Biochemist: The target is DNA polymerase III subunit epsilon: MKRIIFLDVETTGLFVEHGDRIIEIGCVEVINGHLTGRVFHSYFNPEVKITQGAFNVHGIKDDFLLLKPMFYEKINEFIGFINNSTIIAHNAKFDINFINKEIYLTNFKIKKIQNYANILDSLLLFRKLYPRKKNNLNDLCLKFNLIKNKKRIHGALNDAFLLAVLIIKTGFIEKDFCIEI

The starting binder is a nanobody, numbered sequentially along its chain: QVQLVESGGGLVQPGGSLRLSCAASGFTFSTAIMGWFRQDPGKEREFVAALDNGDIAKAYADSVKGRFTISRDNAKNTLYLQMNNPKPEDTAVYYCARWGDASRNSPYGTYAYWGQGTQVTVSS

Predicted complex (target, then binder):
């Protein structure tokens, strides 16, 4: 049984080292190449302001987040969801660095996410397959007819779903060998 | 006050067709990922199909792929399941579901909102 969690995050900005924080996590479960319908989805109060650049991408306003839980309120639920899985994220270093920073800020007894799940990066996979093409999620989804708009509001759960459909449609989930790489 | 109301169920002959509808209210339909699930008595609900917030990115269970089509009309806040060439094993209660929840109180691993279901019976 191969349990895959497609994951995406939205953040206050691009740089965890400059104090940017997670504002949304979305996860979509796939078992043996099939969506199960189970998801993890949460918004978070980041306690810092959202940069204009990040707002332009996801459209999430600071006041929407004021009453959302802190990451520490959801950390055990999140870890329980992703435990004993393979996480696939597009440009996974970005998502993993942010998640590991949030874990560190919450409780040092909770280990880095890599201790609970294997991490695969679909951007690196597509770069190997299409080395001279743009391989960001939007361009890939346009190429495979999964979105119709160049302009769209990003959400972590929708982007995780799009990534899941993209990987399933291209056949990588159906080939256990490709997922194991 | 999220509400999902399924309709269009009933008796269908094998090889015929049936279209299920799900009228949605109480949330911004056009931003939600939506899905169809089904349940036989005594079994867990089974994933049938899911659709992104547009009408493009779709996923299907292998058992229905090529026969069923999920779609949405965001102007009418309605989700559809077109069931072509149904088989007796497609007999079930079909549920419309909204994936995820923007509220802080959504439980982990649940479909935040479900309809009451609509019975589909495929005669043998």
């Amino acid at each position: 049984m191969k349990r895959i969690i497609f994951l995406d995050v939205e953040t206050t900005g691009l740089f965890v080292e400059h104090g940017d924080r997670i504002i949304e996590i979305g996860c979509v479960e796939v078992i043996n190449g099939h969506l199960t319908g189970r998801v993890f989805h949460s918004y978070f109060n980041p306690e810092v302001k959202i940069t204009q650049g990040a707002f332009n991408v996801h459209g999430i306003k600071d006041d929407f987040l004021l009453l959302k839980p802190m990451f520490y309120e959801k950390i055990n639920e999140f870890i329980g969801f992703i435990n004993n899985s393979t996480i696939i994220a597009h440009n996974a270093k970005f998502d993993i660095n942010f998640i590991n920073k949030e874990i560190y800020l919450t409780n040092f007894k909770i280990k880095k996410i890599q201790n609970y799940a294997n991490i695969l990066d679909s951007l690196l996979l597509f770069r190997k397959l299409y080395p001279r093409k743009k391989n960001n999620l939007n361009d890939l989804c346009l190429k495979f007819n999964l979105i119709k708009n160049k302009k769209r509001i990003h959400g972590a759960l929708n982007d995780a779903f799009l990534l899941a459909v993209l990987i399933i449609k291209t056949g990588f989930i159906e080939k256990d060998f490709c997922i194991e790489i | 006050q999220v509400q999902l109301v399924e309709s269009g169920g009933g008796l269908v002959q094998p090889g015929g067709s049936l279209r299920l509808s799900c009228a949605a209210s109480g949330f911004t339909f056009s931003t939600a990922i939506m899905g169809w699930f089904r349940q036989d008595p005594g079994k867990e609900r089974e994933f049938v199909a899911a659709l992104d917030n547009g009408d493009i990115a779709k996923a299907y269970a292998d058992s229905v792929k090529g026969r069923f089509t999920i779609s949405r009309d965001n102007a009418k806040n309605t989700l559809y399941l077109q069931m072509n060439n149904p088989k007796p094993e497609d007999t079930a209660v079909y549920y419309c579901a909204r994936w995820g929840d923007a509220s802080r109180n959504s439980p982990y691993g649940t479909y935040a909102y479900w309809g009451q279901g609509t019975q589909v019976t495929v005669s043998s």

Where do they meet?

Structural biologist: Every structure and binding effect here is computed, not measured. The binder's CDR1 and CDR2 meet a target helix bearing L157, N158 and F161, and CDR2 also reaches the L146–K148 loop. CDR3 lies along the target's V39–Y43 strand, while the framework covers the H34–G37 loop.

Biochemist: Take the binder's W99Y, in CDR3. Is binding increased, decreased or unchanged?

Structural biologist: Decreased, in the prediction. W99 spans the target's V28, L35, G37, V39 and F161, whereas tyrosine reaches only G37 and V39. Its smaller ring probably underfills this hydrophobic patch.

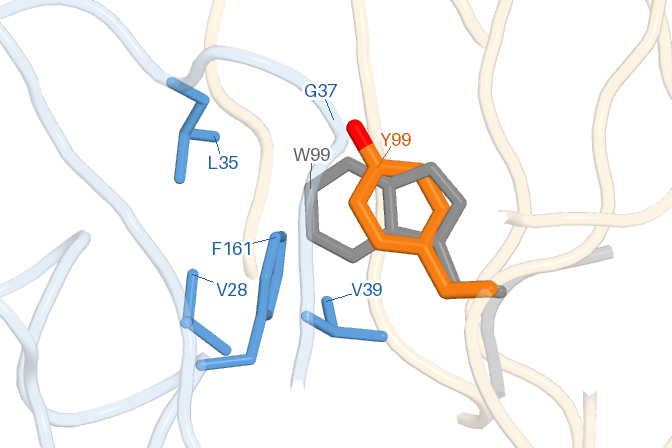
W99Y near the target's V28, L35, G37, V39 and F161, with the old side chain gray, the new one orange and target residues blue. Dashes in these pictures mark polar contacts in a single prediction; the text follows the consensus of the predictions, so the two can differ.

Biochemist: Would I56L and K58Y in CDR2, together with W99T, tighten or loosen the grip?

Structural biologist: Loosen it greatly, as modelled. Binder I56 rests on the target's L146, I147 and K148, but leucine keeps only K148. Y58 finds no steady partner, and T99 just grazes V39 and L157. The missing tryptophan is a likely culprit, though the replacements aren't separated.

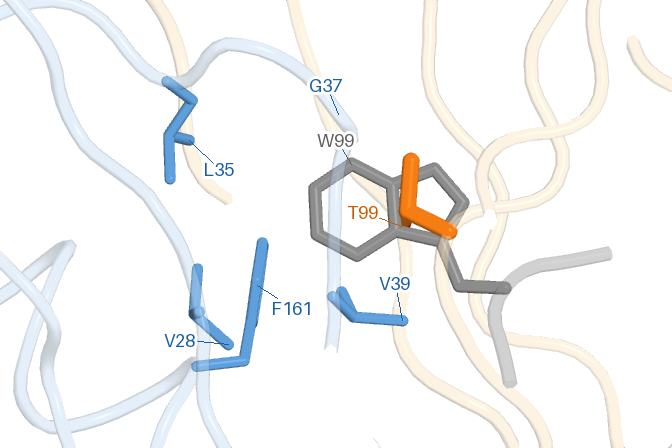
W99T with the target's V28, L35, G37, V39 and F161.

Biochemist: The CDR2 mutant N53S and the current lead bind about equally. True or false?

Structural biologist: True, by prediction. The asparagine only brushes the target's N158, while serine hydrogen-bonds to it through both backbone and side chain. Those bonds bring no clear gain, perhaps because they displace bonds to water.

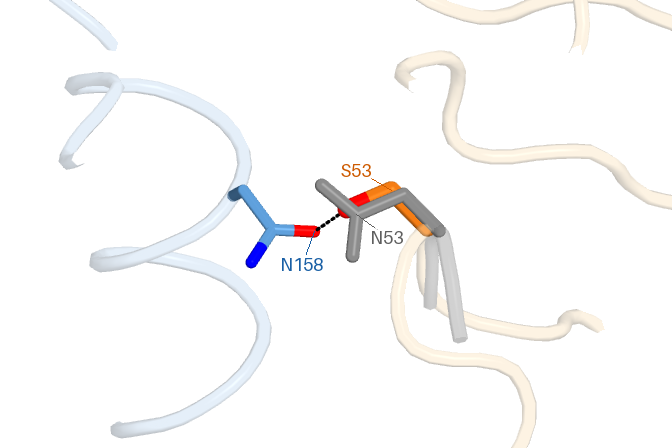
N53S beside the target's N158.

Biochemist: True or false: W99R would boost affinity.

Structural biologist: False; predicted affinity falls steeply. The mutant has no reliable docked arrangement, so its contacts are uncertain. Presumably a charged side chain is poorly suited to the nonpolar surface that tryptophan covers.

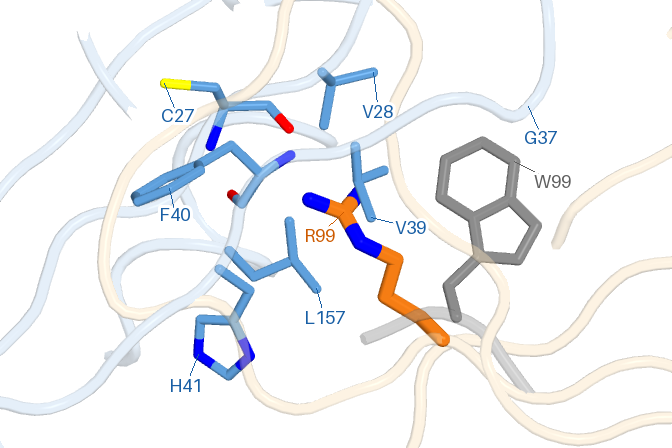
W99R laid onto the earlier pose, near the target's V28, G37, V39 and L157.

Biochemist: Does T110S, in CDR3, make the binder stick better?

Structural biologist: No, computed binding stays roughly where it is. Either residue makes only glancing contact with the target's V39, so threonine's methyl seems to matter little.

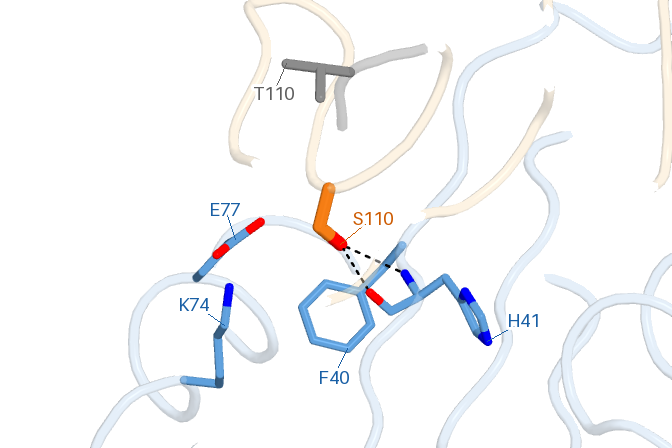
T110S, with the old binder laid onto the new pose, near the target's F40, H41, K74 and E77.

Biochemist: Would swapping the current lead for A57W, in CDR2, improve our hit?

Structural biologist: No, a predicted setback. Alanine sits against the target's L146. Tryptophan instead lies on F161, L162 and V165 and hydrogen-bonds to N158. Despite some gains elsewhere, the binder's A50 and D52 lose F161, and A59 loses L35. The big ring apparently displaces its neighbors, and the starting design remains the current lead.

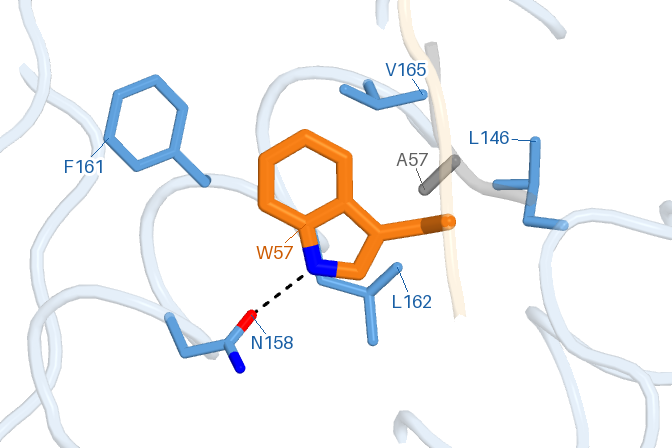
A57W among the target's L146, N158, F161, L162 and V165.

Biochemist: How would you classify the effect of Y111N, in CDR3?

Structural biologist: Predicted binding is increased, making this the current lead. Tyrosine leans on the target's G37, whereas asparagine hydrogen-bonds to the backbone of H41, and binder T110 now touches R38. A short amide plausibly suits the exposed backbone of a strand.

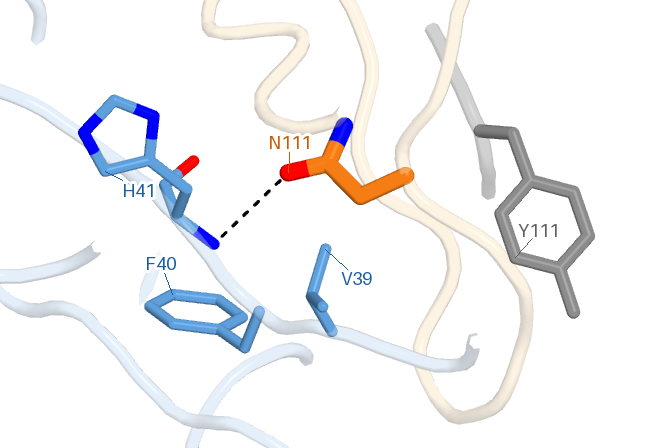
Y111N, with the old binder laid onto the new pose, beside the target's V39, F40 and H41.

Biochemist: With N111 in place, would W99Y tighten or loosen the grip?

Structural biologist: Loosen it sharply, the prediction says. Tryptophan here covers the target's V28, G37, V39 and F161, and tyrosine again keeps only G37 and V39. The larger ring seems to matter in both backgrounds.

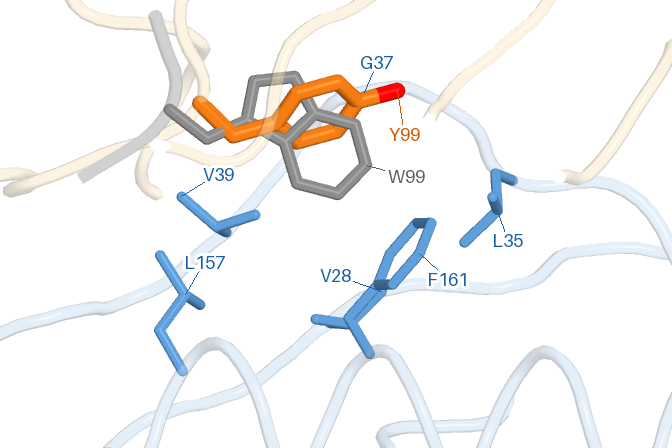
W99Y in the N111 background, near the target's V28, G37, V39 and F161.

Biochemist: My claim is that Y108W, also in CDR3, binds about as well as the current lead.

Structural biologist: False; it is expected to bind worse. Y108 now nestles against the target's F81, while tryptophan merely skims T36 through V39. Binder T110 also trades R38 for F40. The bulkier ring may not fit where tyrosine does.

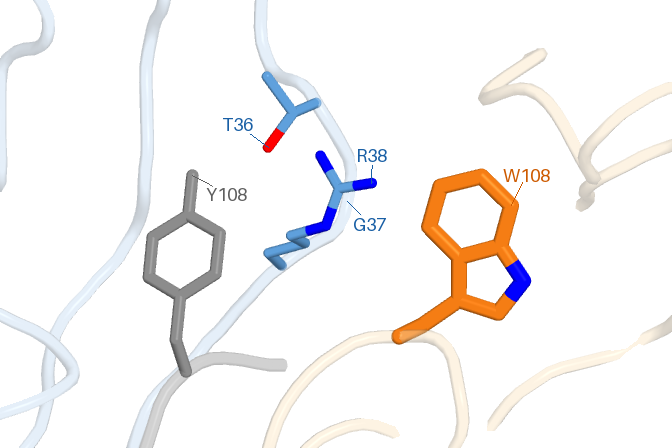
Y108W, with the old binder laid onto the new pose, near the target's T36, G37 and R38.

Biochemist: True or false: combining T31R in CDR1 with W99Y and D101E in CDR3 would raise affinity.

Structural biologist: False; modelled affinity drops a long way. R31 gains the target's I153. E101, unlike the loosely placed aspartate, hydrogen-bonds to H41 through its backbone, touches Y43 and forms a salt bridge with K68. But Y99 again misses V28 and F161. W99Y alone causes a large predicted loss, so the others evidently fail to rescue it.

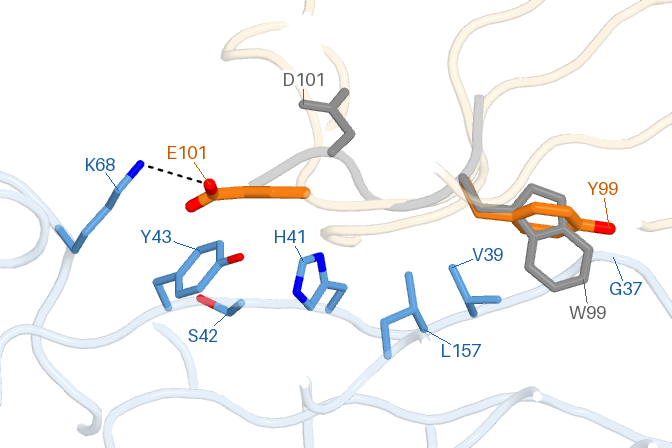
W99Y and D101E near the target's G37, V39, H41, Y43 and K68.

Biochemist: Does I33L, in CDR1, help the binder stick?

Structural biologist: Yes, it improves predicted binding and becomes the current lead. Leucine keeps the target's L157 and F161 but gives up N158, which binder N53 now rests against. Binder A59 picks up F161, while W99 leaves F161 and hydrogen-bonds to the G37 backbone. Moving the side chain's branch point may let the neighbors settle better.

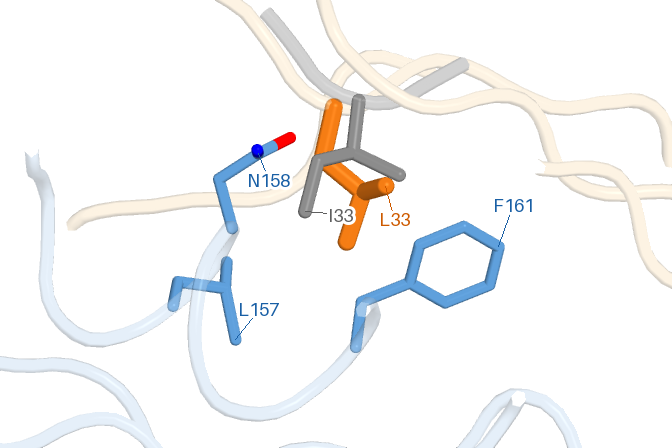
I33L against the target's L157, N158 and F161.

Biochemist: Would switching to A32Y in CDR1, with D52A and N53S in CDR2, improve our hit?

Structural biologist: Yes, a predicted improvement, and all three carry forward. Position 32 has no steady target contact either way. A52 keeps the target's F161 and drops L162, S53 adds a side-chain hydrogen bond to N158, and N111 gains packing against H41. Removing a carboxylate from a hydrophobic surface may help, but no replacement can take sole credit. N53S alone is about neutral in the starting design.

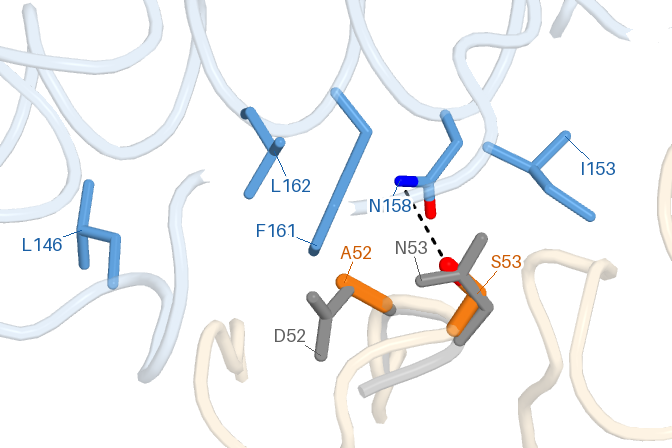
D52A and N53S near the target's N158, F161 and L162.

Biochemist: Is binding increased, decreased or unchanged by G100N, in CDR3?

Structural biologist: Decreased, as computed. Glycine lightly touches the target's H41 and L157, and asparagine only H41. Binder W99 loses its packing on G37, and T110 loses both R38 and a hydrogen bond to G37. Glycine may permit a loop shape that a side chain disturbs.

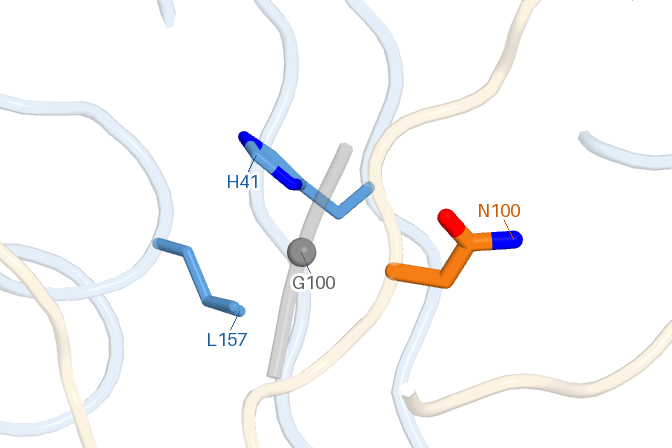
G100N near the target's H41 and L157.

Biochemist: Would A52P, A57H and G100L together tighten or loosen the grip?

Structural biologist: Loosen it considerably, in the model. H57 contacts the target's N145 through K148, with hydrogen bonds to N145 and L146, and L100 reaches L157. However, the binder shifts, P52 loses F161, and S53 loses both bonds to N158. The new contacts apparently cannot offset that, though the blame can't be apportioned.

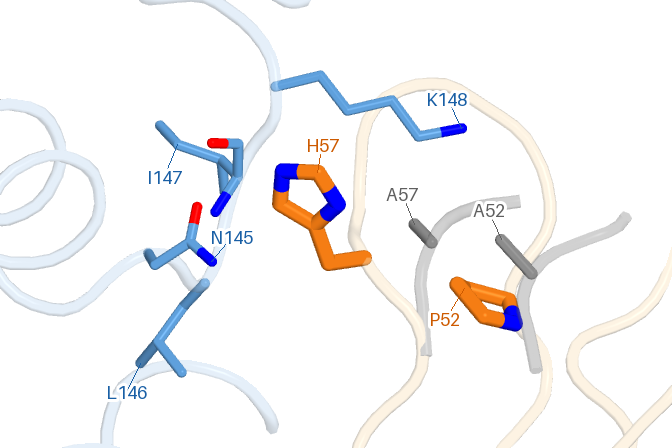
A57H and A52P, with the old binder laid onto the new pose, near the target's N145–K148.

Biochemist: A52K binds about as well as the current lead. True or false?

Structural biologist: False; it is predicted to bind far worse. Lysine keeps the target's F161 and adds N158 and L162, but brings a positive charge close to R152. Binder N111 also loses its hold on H41. Repulsion and crowding are plausible causes.

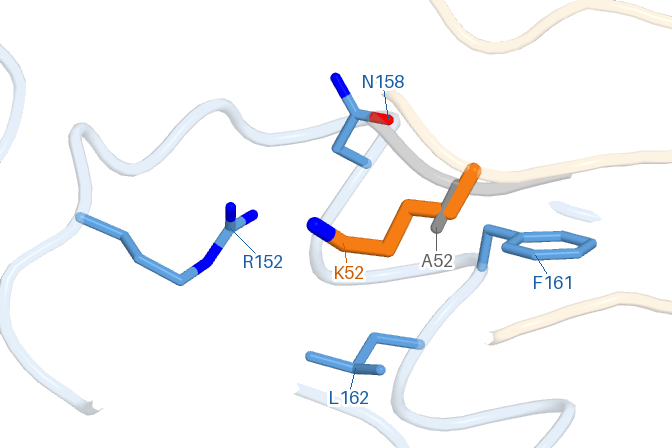
A52K near the target's R152, N158, F161 and L162.

Biochemist: Which design comes out best overall?

Structural biologist: The one carrying A32Y, I33L, D52A, N53S and Y111N, which has a confidently modelled interface and is predicted to bind far better than the start: QVQLVESGGGLVQPGGSLRLSCAASGFTFSTYLMGWFRQDPGKEREFVAALASGDIAKAYADSVKGRFTISRDNAKNTLYLQMNNPKPEDTAVYYCARWGDASRNSPYGTNAYWGQGTQVTVSS

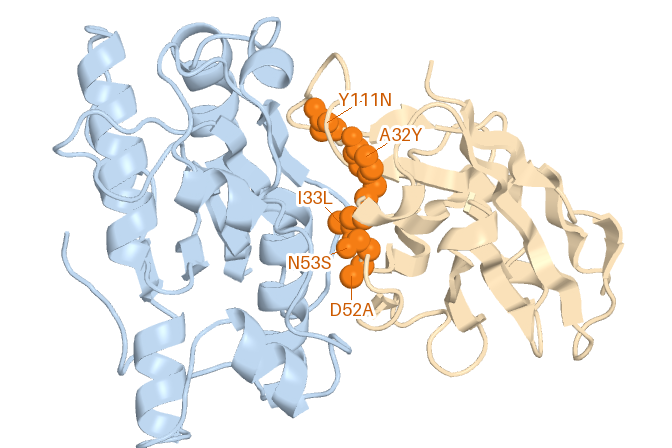
The final complex, with the target pale blue, the binder pale orange and side chains that differ from the start as orange spheres.

Biochemist: So what does this target want from a binder?

Structural biologist: The predictions favor compact nonpolar residues around the target's F161: the binder's L33, A50, A52 and A59. Binder I56 and a small A57 cover the L146 loop, F37 and F47 cover L35–G37, and S53 hydrogen-bonds to N158.

In CDR3, they favor tryptophan at 99, over the target's G37 and V39, followed by glycine. Short polar residues suit the strand, with binder N111 and N105 bonding to the H41 backbone and T110 to those of G37 and V39, while D101 pairs with K68.

They disfavor replacing W99, putting lysine at 52, and placing tryptophan at 57 or 108. Extra contacts at one position often come at the expense of those its neighbors make.